Client: The site I want to bind on ApaG, a Co2+/Mg2+ efflux protein from Lewinella, mixes charged and aromatic side chains across several strands. How does a nanobody satisfy both?

Target: MPTLITQDIKIMVQARYEPAHSMPVQQQYIFSYRVKIENLGRETVQLLRRHWVITDGLGHVREVEGDGVIGQQPVIAPGEQHQYDSWSPLATPLGHMEGAYLMRSVDTQATFQVRIPRFELQASTIDN

Starting nanobody: EVQLVESGGGLVQAGGSLRLSCVASGITVRNVILAWYRQPPGNERDWVATINHDTTLYADSVKGRFTVSRDNAKNTLYLQMNSLEPEDTATYYCWDYWDNIWGQGTLVTVSS

Consultant: Charges need partners, and rings need cover. The complexes here are modeled, so every binding outcome is a prediction rather than a measurement. Numbering runs sequentially along each chain, without an antibody scheme. Mutations are always the nanobody's, and each mutant is compared with the baseline, the best design so far.

Client: V32 rests on the target's D85, L57 on its H21 and W87, and D99 pairs with its R34. Any binding benefit from V32I, L57Y and D99S?

Consultant: None; they're a large predicted liability. No reliable pose emerges. Serine cannot keep the salt bridge, but the blame could lie with any of them.

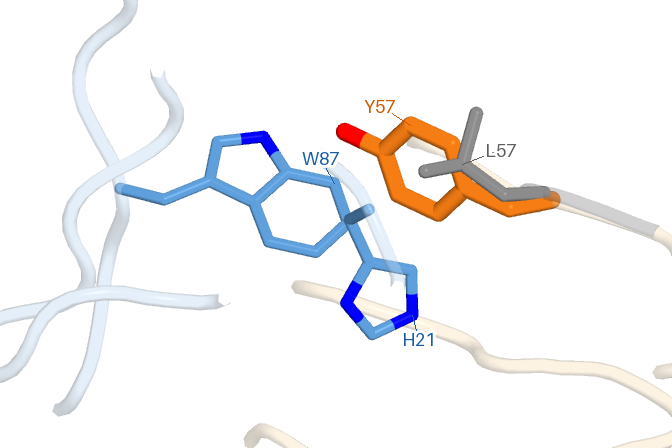
L57Y overlaid on the earlier pose near H21 and W87, with the old side chain gray, the new orange and target residues blue. The close-ups each come from a single predicted structure, whose polar contacts are dashed; a bond that most other predictions lack is treated as absent in the text.

Client: CDR3's W98 covers the target's Q14, A15, R16, Y33, R34 and D85. Is W98Y something I'd regret ordering?

Consultant: Probably; predicted binding gets worse. Tyrosine hydrogen-bonds to the target's S32 and Y33, but the backbone bond to R16 goes and CDR1 and CDR2 lose contacts, which may outweigh that.

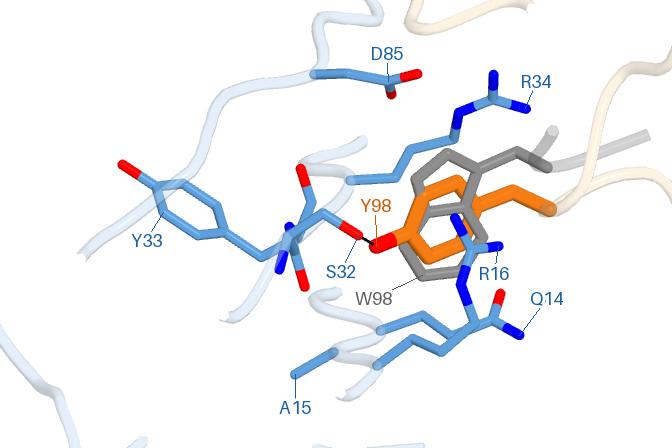
W98Y among target R16, S32, Y33 and R34.

Client: CDR2's T55 has no steady partner. Is T55E an upgrade?

Consultant: Yes, a predicted upgrade, and the new baseline. Glutamate hydrogen-bonds to the target's W87, plausibly through the indole NH, which seems to outweigh small losses nearby.

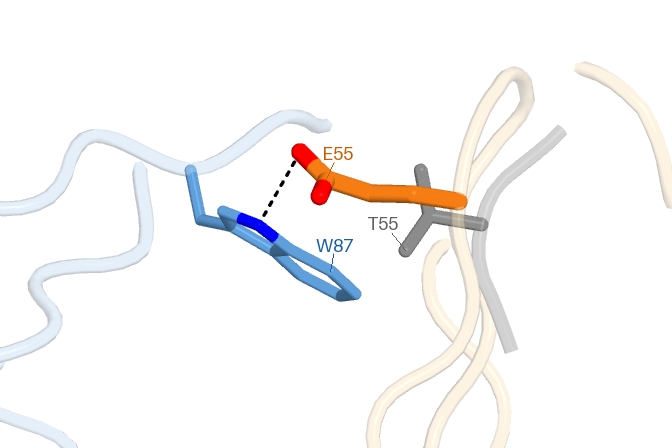
T55E beside target W87.

Client: R30 bonds to the target's I70 backbone and leans on Q72, I51 grazes its W87, and L57 covers its H21 and W87. Any benefit from R30K, I51Q and L57K?

Consultant: None; predicted binding falls sharply. K57 still meets both rings, but Q51 has no steady partner and K30 loses the backbone bond, perhaps for lack of arginine's reach.

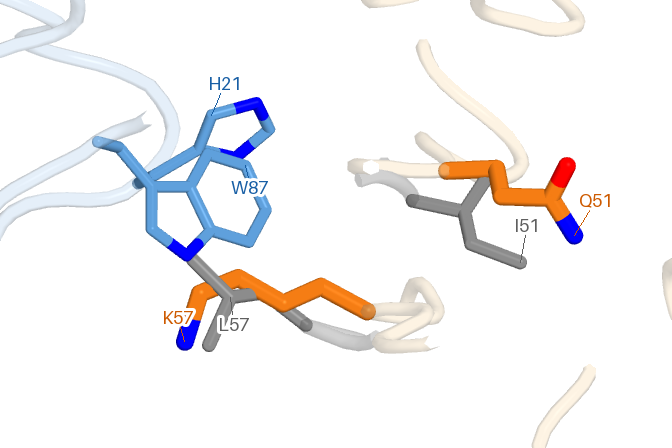
L57K and I51Q near target H21 and W87.

Client: V32 grazes the target's R34 and D85, I33 lies along its D85 to W87, and Y97 contacts its R16 and E18. Would I regret V32G, I33N and Y97W?

Consultant: Probably; predicted binding is far worse, with no trustworthy pose. Glycine may loosen CDR1, though that is conjecture.

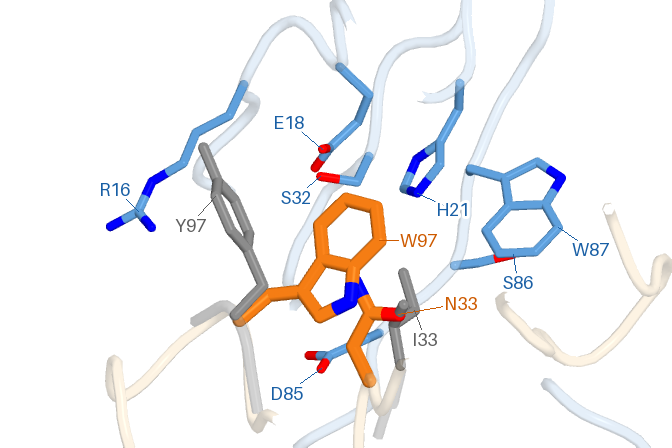
Y97W and I33N overlaid on the earlier pose near target R16, E18 and D85.

Client: From that same V32 and Y97, plus W98 over the target's R16 and R34, are V32T, Y97R and W98Y an upgrade?

Consultant: Yes, a predicted upgrade, and all carry forward. R97 salt-bridges the target's E18, despite sitting near its positive R16. Y98 bonds to the target's S32 and Y33, D96 pairs with its R34, and T32 remains marginal. Since W98Y alone hurts, its companions evidently matter.

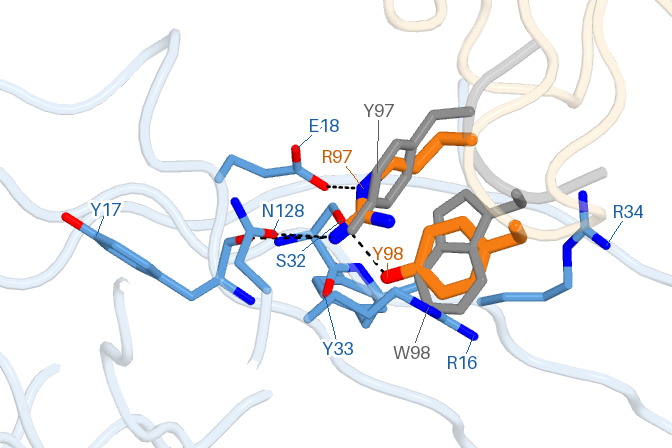
W98Y and Y97R near target R16, E18, S32 and R34.

Client: R30 holds the target's I70 backbone, H53 touches I70, and T50 bonds to its H21 and contacts W87. Any benefit from R30V, T50Q and H53M?

Consultant: None; a large predicted liability. M53 keeps I70 and Q50 keeps H21, but V30 loses the backbone bond, and positions 50 and 57 leave the target's W87. Both losses could contribute.

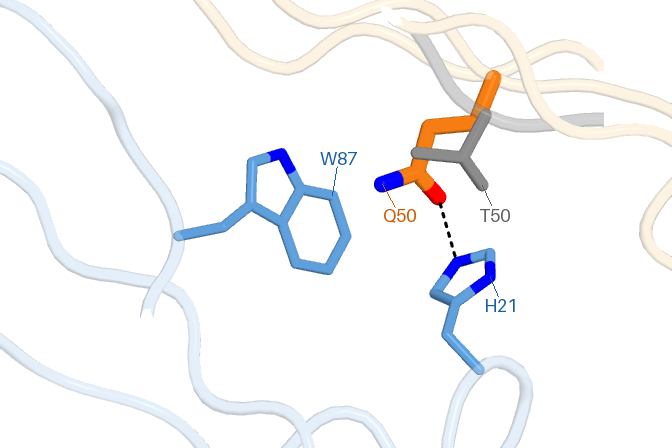
T50Q near target H21 and W87.

Client: R30 bonds to the target's I70, R97 pairs with its E18, and Y98 bonds to its S32 and Y33. Would I regret R30W, R97N and Y98M?

Consultant: Not really; predicted binding is about unchanged, so the baseline stays. W30 keeps the backbone bond, N97 hydrogen-bonds to the target's E18 and S32, and M98 fills tyrosine's patch. These substitutes apparently offset the losses.

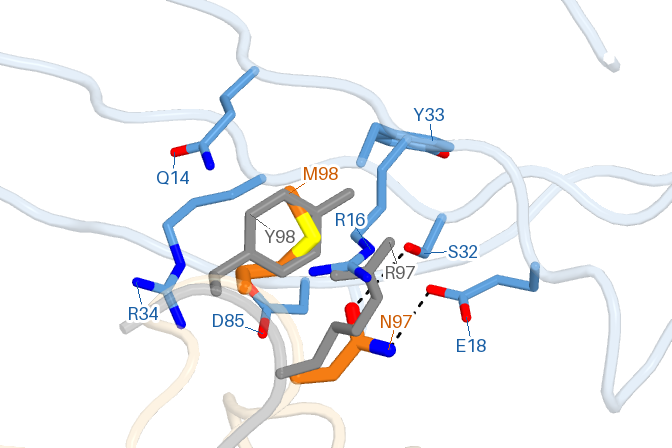
Y98M and R97N near target R16, E18, S32 and R34.

Client: N52 rests on the target's W87, and Y98 lies across its R16 and R34. Are N52K and Y98E an upgrade?

Consultant: No, a steep predicted downgrade, without a dependable pose. Both put charge where neutral side chains made contact, which may be costly even near arginines.

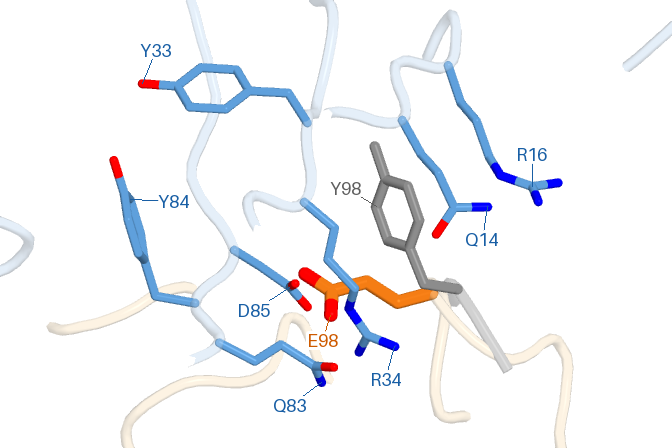
Y98E overlaid on the earlier pose near target R16, Y33 and R34.

Client: I33 lies along the target's D85 to W87, N52 touches W87, and L57 spans its H21 and W87. Any benefit from I33H, N52I and L57F?

Consultant: Yes, a predicted benefit, making this the baseline. H33 reaches the target's E18 and keeps the backbone bond to D85, I52 covers its S86 and W87, and F57 rests on its H21. D54 also gains a bond to W87. Nonpolar cover for the rings may help, though no mutation is isolated.

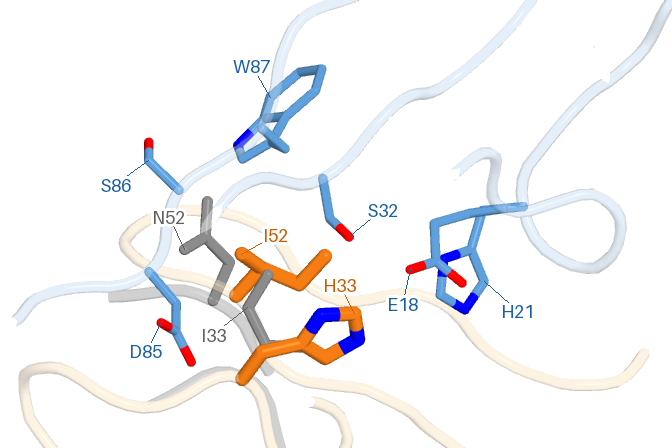
I33H and N52I near target E18, D85, S86 and W87.

Client: N31 bonds to the target's Q83 and D85 backbones and touches Y84, R97 pairs with its E18, and Y98 bonds to its S32. Would I regret N31G, R97Y and Y98F?

Consultant: Probably; predicted binding gets far worse. G31 keeps only the D85 backbone bond, Y97 forfeits the salt bridge, and F98 has no hydroxyl to offer. Shedding so many polar contacts together is the likely cost.

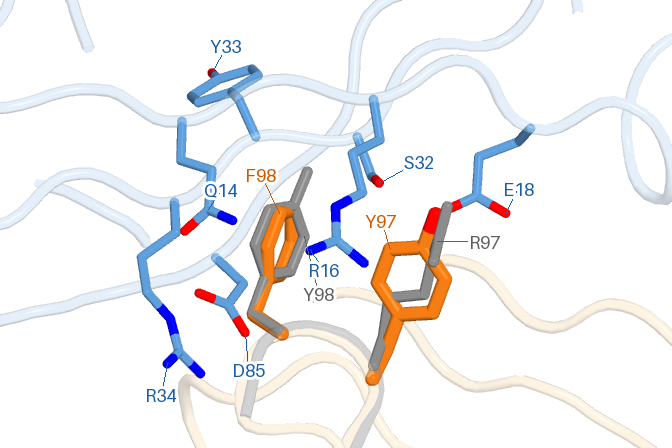
Y98F and R97Y near target R16, E18 and S32.

Client: With N31 against the target's Q83 to D85, and F57 on its H21, are N31S and F57Y an upgrade?

Consultant: No, a large predicted downgrade, and the pose is unresolved. Serine may be too short to reach Q83, but Y57 appears in an earlier poor mutant too.

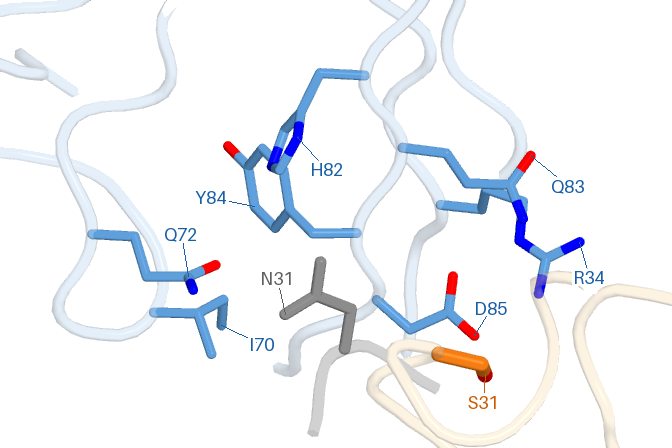
N31S overlaid on the earlier pose near target Q83, Y84 and D85.

Client: D54 hydrogen-bonds to the target's W87. Any benefit from D54Q?

Consultant: No predicted benefit, no harm; the baseline stands. Glutamine makes no lasting contact, so that bond looks dispensable.

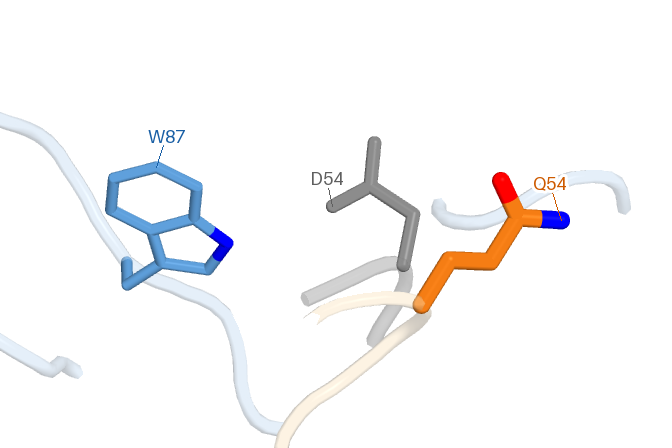
D54Q near target W87.

Client: R30 bonds to the target's I70, T32 brushes its R34 and D85, and Y98 bonds to its R16, S32 and Y33. Would I regret R30K, T32R and Y98H?

Consultant: Probably; predicted binding is far worse, and no convincing pose forms. R32 might repel the target's R34, but there are no contacts to check.

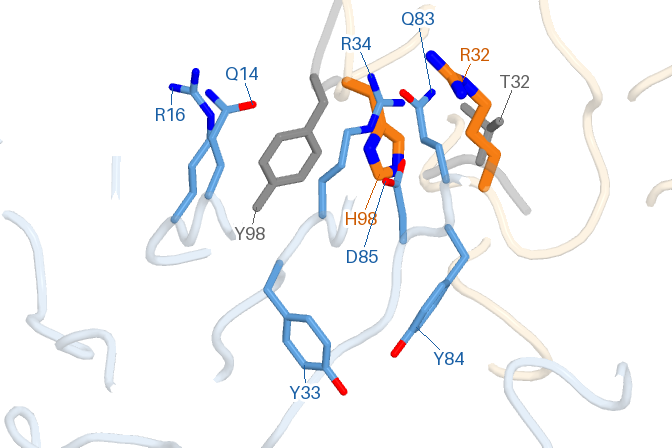
Y98H and T32R overlaid on the earlier pose near target R16, R34 and D85.

Client: H53 rests on the target's I70, and E55 on its W87. Are H53Y and E55T an upgrade?

Consultant: Yes, a predicted upgrade, and both are kept. Y53 may cover I70 better with its larger ring. The restored T55 now touches and hydrogen-bonds to W87, while D54 lets go, so the best residue at 55 may depend on its neighbors.

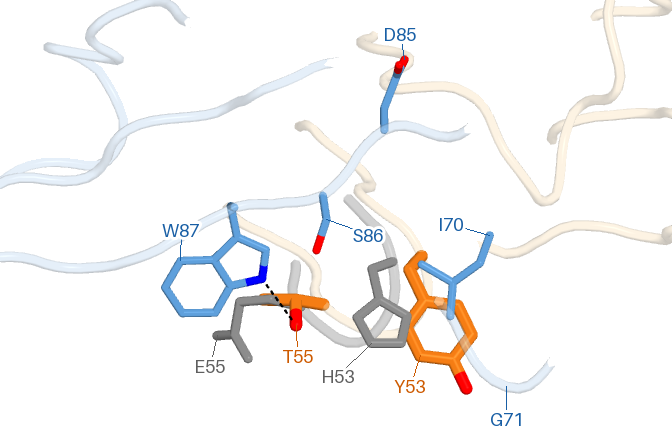
H53Y and E55T near target I70 and W87.

Client: R30 holds the target's I70 backbone, H33 contacts its E18 and D85, and D99 pairs with its R34. Any benefit from R30G, H33Q and D99E?

Consultant: None; they're a predicted liability. E99 keeps the salt bridge and Q33 bonds to the target's E18 and S32, but G30 gives up the I70 bond, a plausible cause.

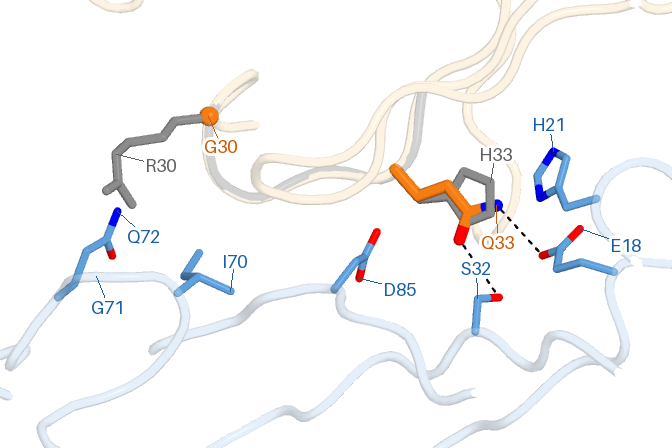
H33Q and R30G near target E18, S32, I70 and D85.

Client: Which design comes out best, and what does this target want?

Consultant: The one carrying V32T, I33H, N52I, H53Y, L57F, Y97R and W98Y. It is predicted to bind far better than the start, with a confidently modeled interface.

Final nanobody: EVQLVESGGGLVQAGGSLRLSCVASGITVRNTHLAWYRQPPGNERDWVATIIYDTTFYADSVKGRFTVSRDNAKNTLYLQMNSLEPEDTATYYCWDRYDNIWGQGTLVTVSS

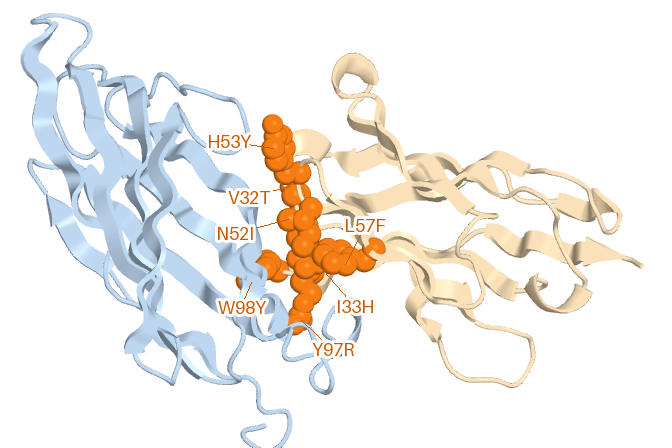
The final complex, target pale blue and nanobody pale orange, with side chains changed from the start as orange spheres.

Consultant: In CDR1, the predictions favor a donor at 30 that reaches the target's I70 backbone, arginine or possibly tryptophan, with N31 and H33 along its Q83 to D85 strand. In CDR2, they favor nonpolar or aromatic side chains at 52, 53 and 57 against the target's W87, I70 and H21, and threonines at 50 and 55 bonding to H21 and W87. In CDR3, they favor a partner at 97 for the target's E18, a bulky neutral residue at 98, and acids at 96 and 99 for its R34.

They disfavor lysine or small residues at 30, shrinking N31, charge at 52 or 98, and tyrosine at 57, though each warning rests on combined mutations.